Scientist: The target is an actinomycete MarR family DNA-binding transcriptional regulator: MPPTEERAAIVRALQRLTASSQHLADTFAARQGLHPTDLEALLHVMQAETEGTPLTAGALGEALSLTSGSVTGVVDRLVASGHVERRRDAADRRRVLLFHAPEARAVAAEFFAPIGRLSDAVMDTFDDAELATVRRYLEAMTDAVDAARQT

The starting minibinder is: SDEYYDSMSTEELLRRAEQASRMMDRVADRMAERLARGLRDGDTYFLLFLLYAIGAIYSKATTRLFRRRAQ

Predicted complex (target, then binder):
């Protein structure tokens, strides 16, 4: 394959991989009965918990630019679907905090385990030098895109 | 399919893409640490879920930003 055709093939492959990856996340959300905002809210809840600053519904609404009514609907869906739990703040019992439900962690892990195993199998078909080249390409392209990004 | 993102202002789309990018960096670092230790368990696959979910949000926001600049 001529070098110009190879470069075009790589660009197309990256675009297809991105689309396929998005479809996988959408499939998971749909199977869990989650709206797009519900998935985004869940990510915020988990990130805040990891940082040691669990969110109230109000803070979640601010992060997502949602009205109080809209964020209440999101939280209610996440609790009903078993992804989020409400717990009282030990330091201020008037505050209710949002946490990722432990059972939901296992559900996500089970759905994504086959993808993880398939990814490992794919990487096993490449030798170490080939994988190092792929890593170098991906890192260099990321740096180029970051350098080109304007505010 | 994602009318929610279609209704956002350009400023809000930028904010969401930036948030997603920062989350992705943190999750990718944790996943890399687990993979370096050879850990192929439920915690690693949960991090894989997070990467895919954050990536989808990032892609939906940046796609809309790109389309608006092309108009």

Where do they meet?

Colleague: The binder's third helix lies along a hydrophobic target surface including Phe28, Leu39, Leu43, Met46 and Phe112, bordered by charged Glu40, Arg105 and Asp120. Its first two helices add contacts around target Glu40 and Ser65. Every structure and every gain, loss or tie here is computed, not measured.

Scientist: The first candidate edits binder Arg15 to Glu, Arg26 to His and Phe49 to Met. Arg15 hydrogen-bonds to target Ala63 and Ser65, Arg26 pairs with target Glu51, and Phe49 packs against target Phe28, Leu39, Ala108 and Phe112. What happens to affinity?

Colleague: Predicted affinity falls sharply. Both arginines' polar links disappear, and Met49 misses target Leu39. No single edit can be blamed.

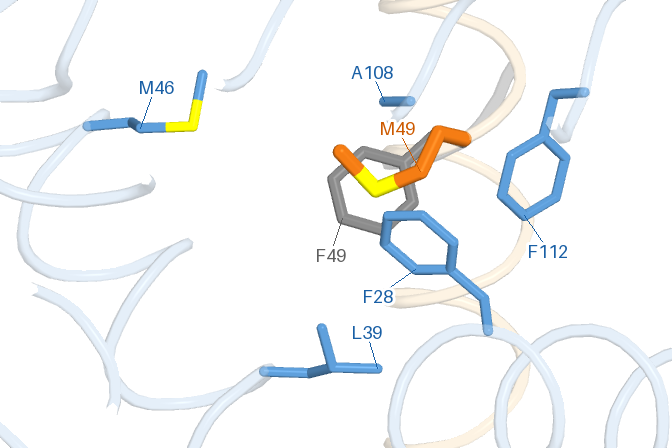
Binder Phe49 to Met near target Phe28, Leu39 and Phe112, with the old side chain gray, the new orange and target residues blue. The close-ups each come from a single predicted structure, whose polar contacts are dashed; only those that persist from model to model count as bonds in the text.

Scientist: Binder Arg16 forms a salt bridge with target Glu40 and hydrogen-bonds to target Leu64's backbone. Does Arg16 to Lys favor complex formation?

Colleague: The model disfavors it. Lysine keeps the bridge but loses Leu64, suggesting that arginine's longer, forked end matters beyond its charge.

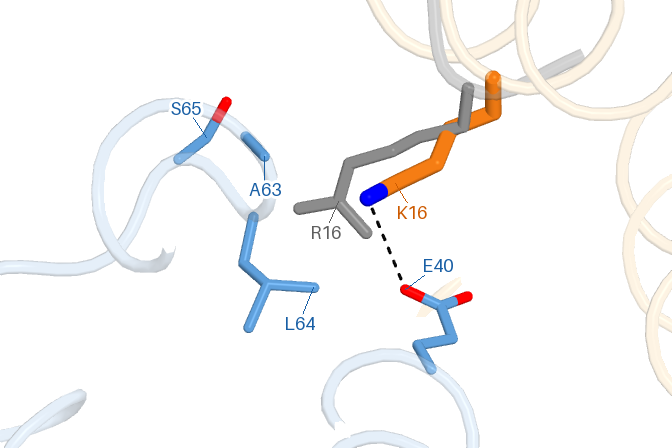
Binder Arg16 to Lys near target Glu40 and Leu64.

Scientist: Binder Gly42, in the third helix, only grazes target Ala109. Does Gly42 to Glu bind more tightly?

Colleague: Yes, as predicted binding goes. Glutamate packs against target Ala106 and Ala109, probably filling empty space, and it suits a helix better than glycine. This becomes the parent sequence.

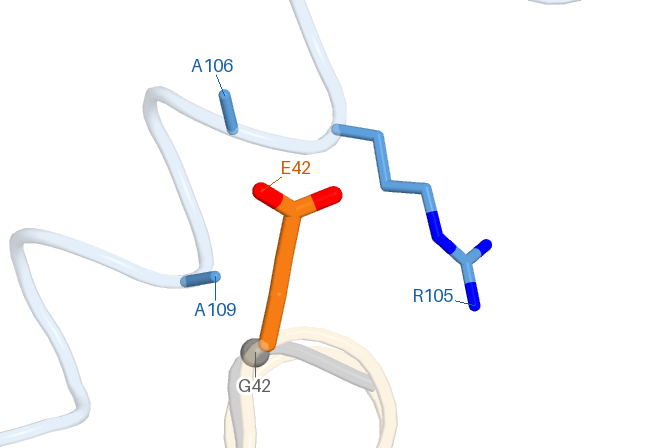
Binder Gly42 to Glu near target Arg105, Ala106 and Ala109.

Scientist: Binder Ser1, Arg15 and Arg26 now just brush target Pro36, Ala63 and Gln47, respectively. If I introduce Ser1 to Tyr, Arg15 to Glu and Arg26 to Tyr, does binding go down?

Colleague: No, predicted binding holds steady. None of the replacements makes a lasting contact, but there was little to lose. The parent sequence stays.

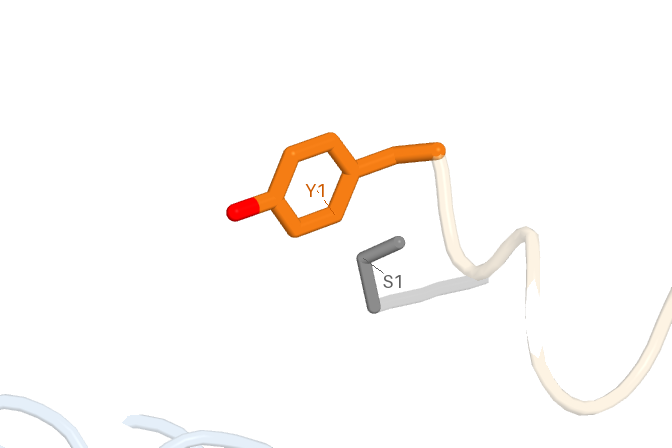
Binder Ser1 to Tyr, with the old binder overlaid on the new pose and no target residue close enough to draw.

Scientist: Consider Tyr5 to Glu, Asp43 to Ser and Ala53 to Phe. Binder Tyr5 hydrogen-bonds to target Glu40, Asp43 pairs with target Arg105, and Ala53 lightly touches target Ala25 and Leu43. Is affinity gained or lost?

Colleague: The predicted loss is large, and the binder cannot be placed reliably. Charge repulsion, a missing salt bridge and crowding are all possible causes.

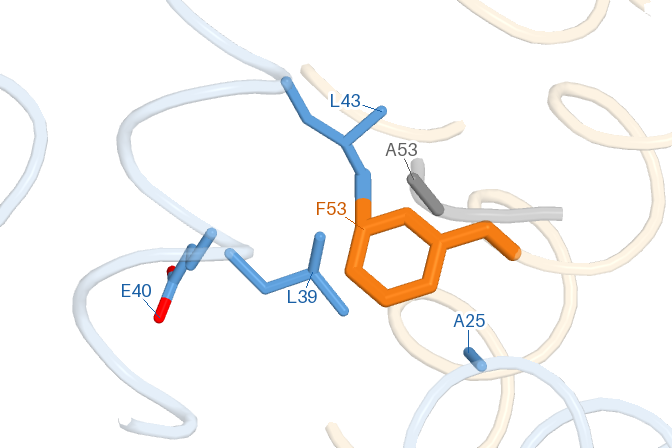
Binder Ala53 to Phe near target Ala25, Leu39 and Leu43.

Scientist: Binder Phe46 rests against target Met46, His100, Arg105 and Ala108. Frankly, is Phe46 to Asn bad news?

Colleague: No, good news: predicted binding rises. Asparagine touches less but hydrogen-bonds to target Arg105's backbone, so a small polar group may suit this spot better. First-helix contacts shift too. The edit carries forward.

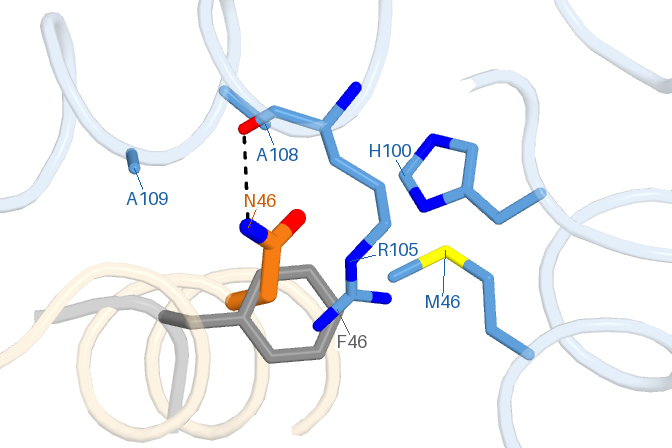
Binder Phe46 to Asn near target Met46, His100 and Arg105.

Scientist: Binder Ile57 leans on target Glu40. What does Ile57 to Val do to affinity?

Colleague: Nothing meaningful in the prediction. Valine keeps that contact, so the extra carbon seems dispensable. The parent sequence keeps isoleucine.

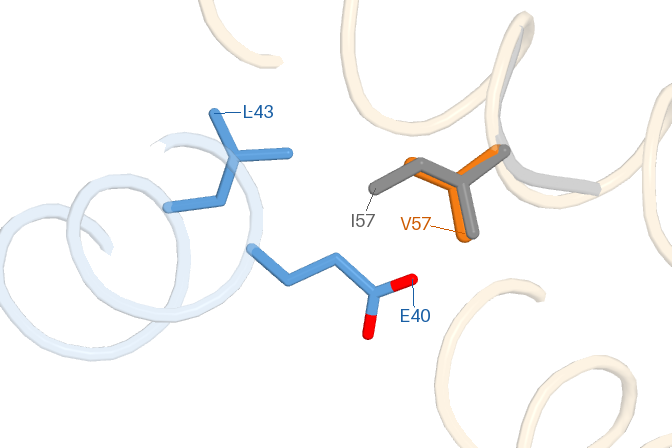
Binder Ile57 to Val near target Glu40 and Leu43.

Scientist: Binder Arg15 currently hydrogen-bonds to target Ser65. Is the complex favored or disfavored by Arg15 to Lys?

Colleague: Neither, by the model. Lysine keeps that bond and adds one to target Glu62's backbone. Either donor apparently serves, and arginine stays.

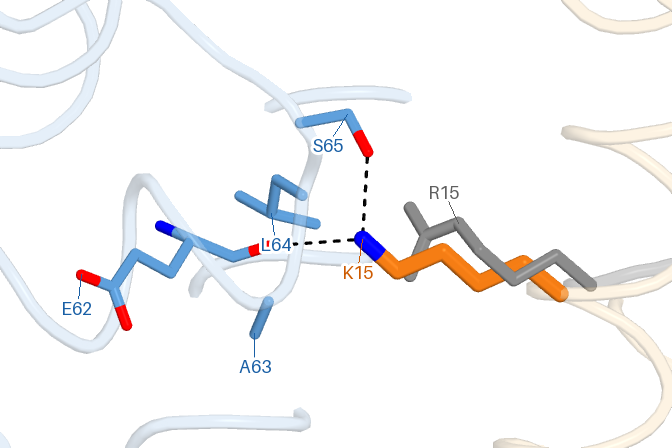
Binder Arg15 to Lys near target Glu62 and Ser65.

Scientist: Take Arg40 to Ser, Asn46 to Phe and Arg69 to Leu. Binder Arg40 pairs with target Asp120, while Asn46 and Arg69 hydrogen-bond to the backbones of target Arg105 and Arg149. Does this candidate bind more tightly?

Colleague: No, it is predicted to bind far less tightly. All three polar links go, though phenylalanine regains its packing. Undoing Asn46 probably contributes, but the edits aren't separated.

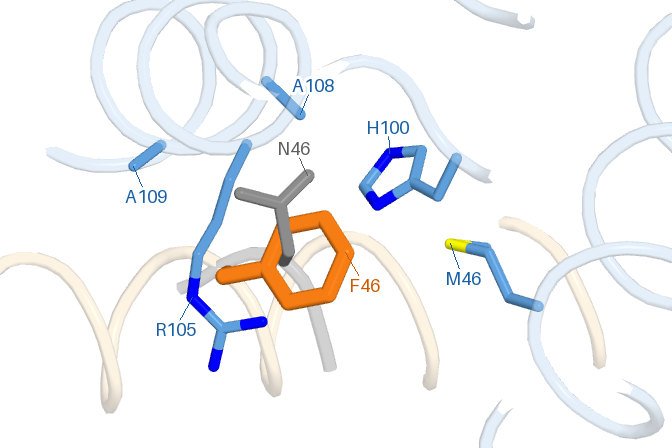
Binder Asn46 to Phe near target Met46, Arg105 and Ala108.

Scientist: Binder Ala53 sits against target Leu43. If I introduce Ala53 to Leu, does binding drop?

Colleague: Yes, the model says it does. Leucine also reaches target Leu39, but binder Gln19 and Met23 lose contacts with target Ala63 and His44. The added bulk may nudge the binder out of position.

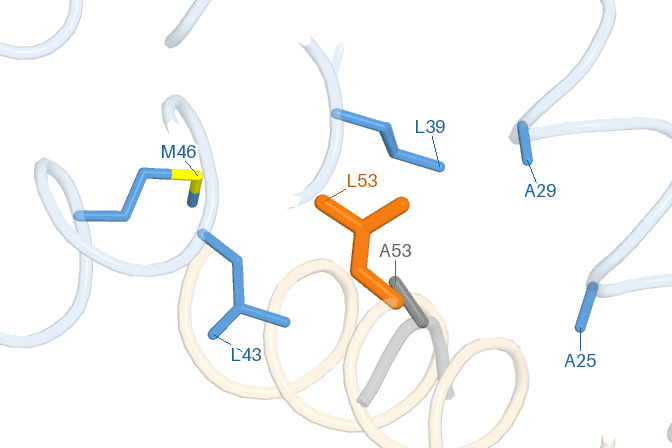
Binder Ala53 to Leu near target Leu39 and Leu43.

Scientist: Next are Leu50 to Asp, Tyr52 to His and Phe66 to Ala. Binder Leu50 touches target Leu43 and Met46, Tyr52 touches target Ser21, Leu24, Phe112 and Ile115, and Phe66 touches target Arg149. Does affinity gain or lose?

Colleague: It loses heavily in the prediction. Asp50 and His52 hydrogen-bond to target Gln47 and Ser21, but these three positions give up Met46, Ile115 and Arg149. Lost hydrophobic packing and a charge beside Leu43 plausibly outweigh the new bonds.

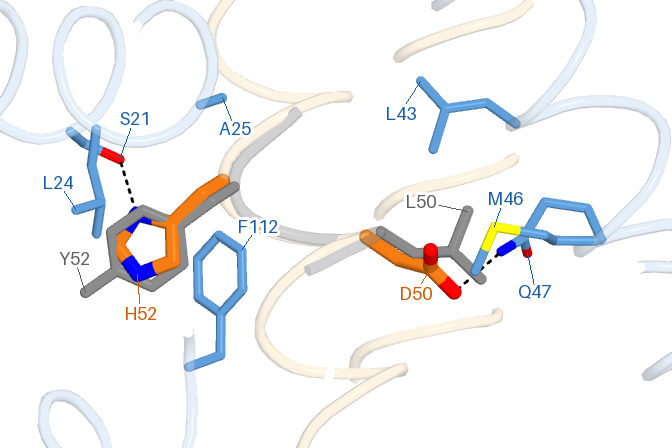
Binder Tyr52 to His and Leu50 to Asp near target Ser21, Leu43, Gln47 and Phe112.

Scientist: Is Arg40 to Ala alone bad news, given that this binder loop residue forms a salt bridge with target Asp120?

Colleague: It's neutral news for predicted binding. The bridge vanishes, but water may compete for such an edge contact anyway. The parent sequence is unchanged.

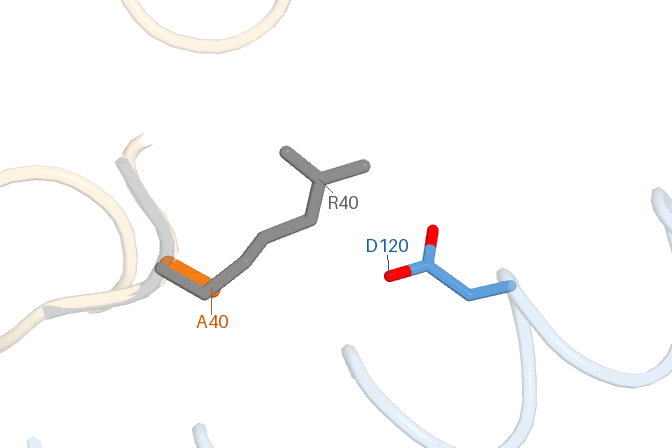
Binder Arg40 to Ala near target Asp120.

Scientist: Binder Phe49 nestles among target Phe28, Met46, Ala108 and Phe112. What does Phe49 to Asn do to affinity?

Colleague: It lowers predicted affinity greatly. Only the Phe112 contact survives, and binder Tyr45 shifts its contacts. A small polar side chain probably leaves this hydrophobic pocket unfilled.

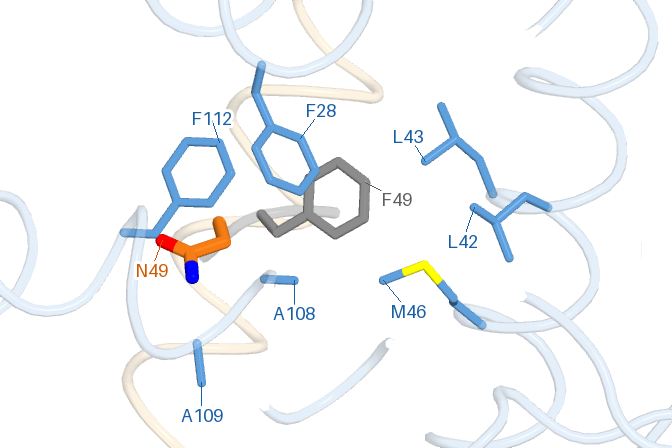
Binder Phe49 to Asn near target Phe28, Met46, Ala108 and Phe112.

Scientist: What about Arg15 to Asp, Gln19 to Glu and Asn46 to Phe? Binder Arg15 hydrogen-bonds to target Ser65, Gln19 to target Ala63's backbone, and Asn46 to target Arg105's backbone. Is complex formation favored?

Colleague: It is disfavored in the model. All three bonds disappear. That fits the earlier preference for Asn46, though the acidic replacements may share the cost.

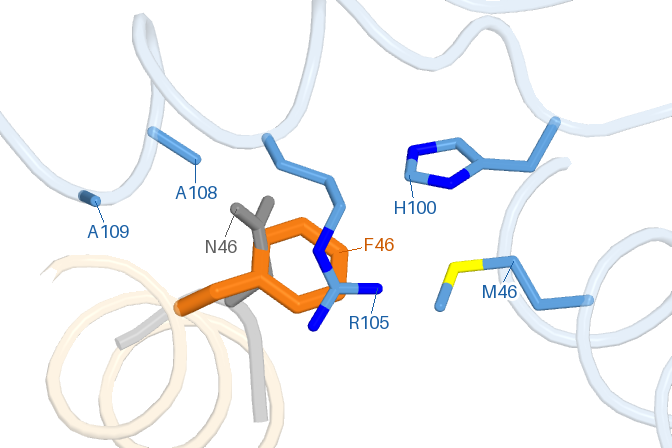
Binder Asn46 to Phe near target His100, Arg105 and Ala108.

Scientist: Binder Arg69, near the chain's end, hydrogen-bonds to target Arg149's backbone. Does Arg69 to Tyr bind more tightly?

Colleague: No, just as tightly, by prediction. Tyrosine finds no stable partner, suggesting that the bond adds little. Arginine remains.

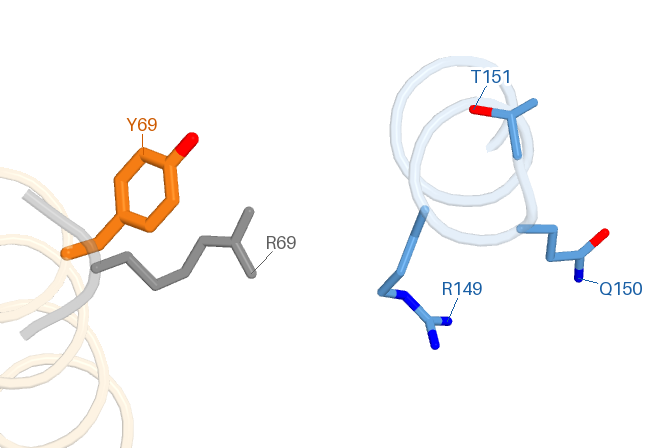
Binder Arg69 to Tyr near target Arg149, Gln150 and Thr151.

Scientist: Binder Met8 has no lasting target contact, Leu50 packs against target Leu43 and Met46, and Ser59 hydrogen-bonds to target Gln22. With Met8 to Leu, Leu50 to Met and Ser59 to Asn, does binding go down?

Colleague: No, predicted binding goes up. Met50 keeps both partners and adds target Gln47, Asn59 keeps the hydrogen bond, and Leu8 stays off the interface. Methionine's flexible reach may help, but credit belongs to the set. All three enter the parent sequence.

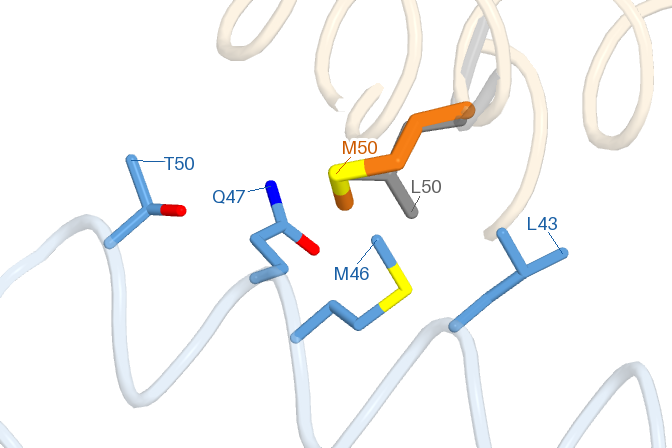
Binder Leu50 to Met near target Leu43, Met46 and Gln47.

Scientist: Binder Arg26 is again paired with target Glu51. Does Arg26 to Lys gain or lose affinity?

Colleague: Neither; predicted affinity is conserved. Lysine keeps the salt bridge, so either positive group seems adequate. The edit isn't retained.

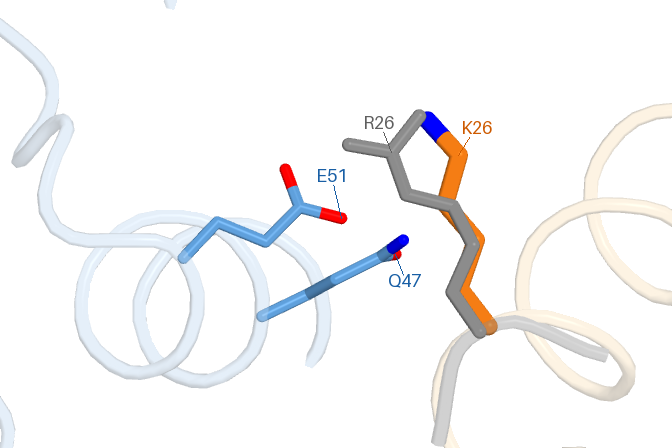
Binder Arg26 to Lys near target Gln47 and Glu51.

Scientist: Binder Asp2 lies near the like-charged target Asp26. Is Asp2 to Asn bad news?

Colleague: It's neutral in the prediction, and isn't kept. Asparagine removes the like-charge pairing and makes no lasting contact. Any repulsion at this end was probably weak.

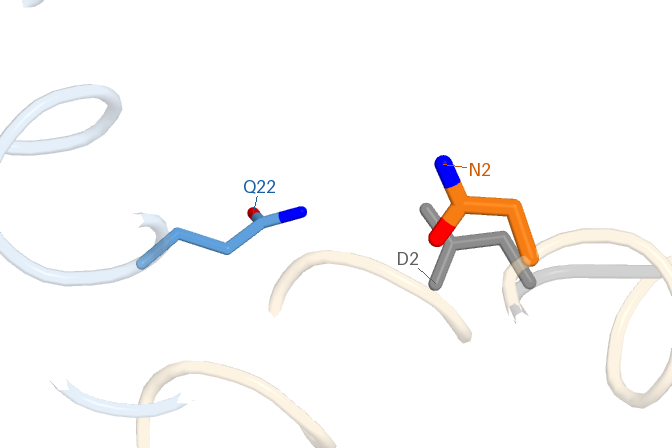
Binder Asp2 to Asn, with target Gln22 drawn.

Scientist: Which design is best overall?

Colleague: The one carrying Met8 to Leu, Gly42 to Glu, Phe46 to Asn, Leu50 to Met and Ser59 to Asn. Its interface is confidently modelled, and it is predicted to bind far better than the start.

Its sequence is: SDEYYDSLSTEELLRRAEQASRMMDRVADRMAERLARGLRDEDTYNLLFMLYAIGAIYNKATTRLFRRRAQ

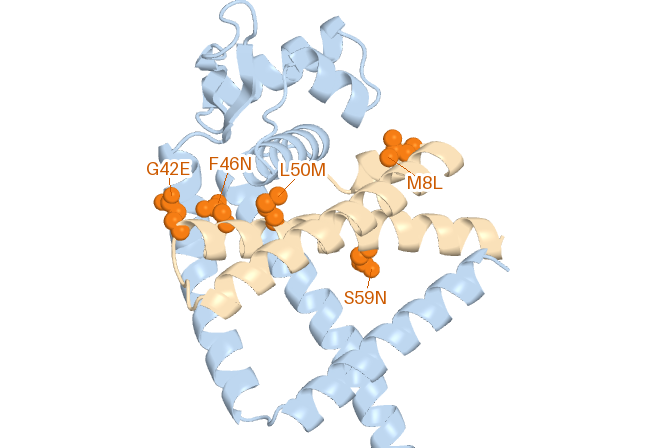
The whole final complex, with the target pale blue, the binder pale orange and side chains that differ from the start as orange spheres.

Scientist: So what does this target want from a binder?

Colleague: The predictions favor a hydrophobic third-helix face: Phe49 in the pocket around target Phe28 and Phe112, Met50 against target Leu43 and Met46, and a small Ala53. Binder Tyr52 covers target Leu24 and Ile115, though positions 50 and 52 change only alongside other edits.

Beside that core, they favor binder Glu42, which in the final model packs on target Ala109 and pairs with target Arg105, and binder Asn46, which bonds to that arginine's backbone. At binder position 16, facing target Glu40, arginine beats lysine. Binder positions 2, 15, 26, 40, 57 and 69 each tolerate a single substitution.

Avoid a small polar residue at 49, bulk at 53, a return to phenylalanine at 46, and probably charge at 50. Added contacts alone don't ensure better predicted binding; the side chain's size and polarity have to suit its spot.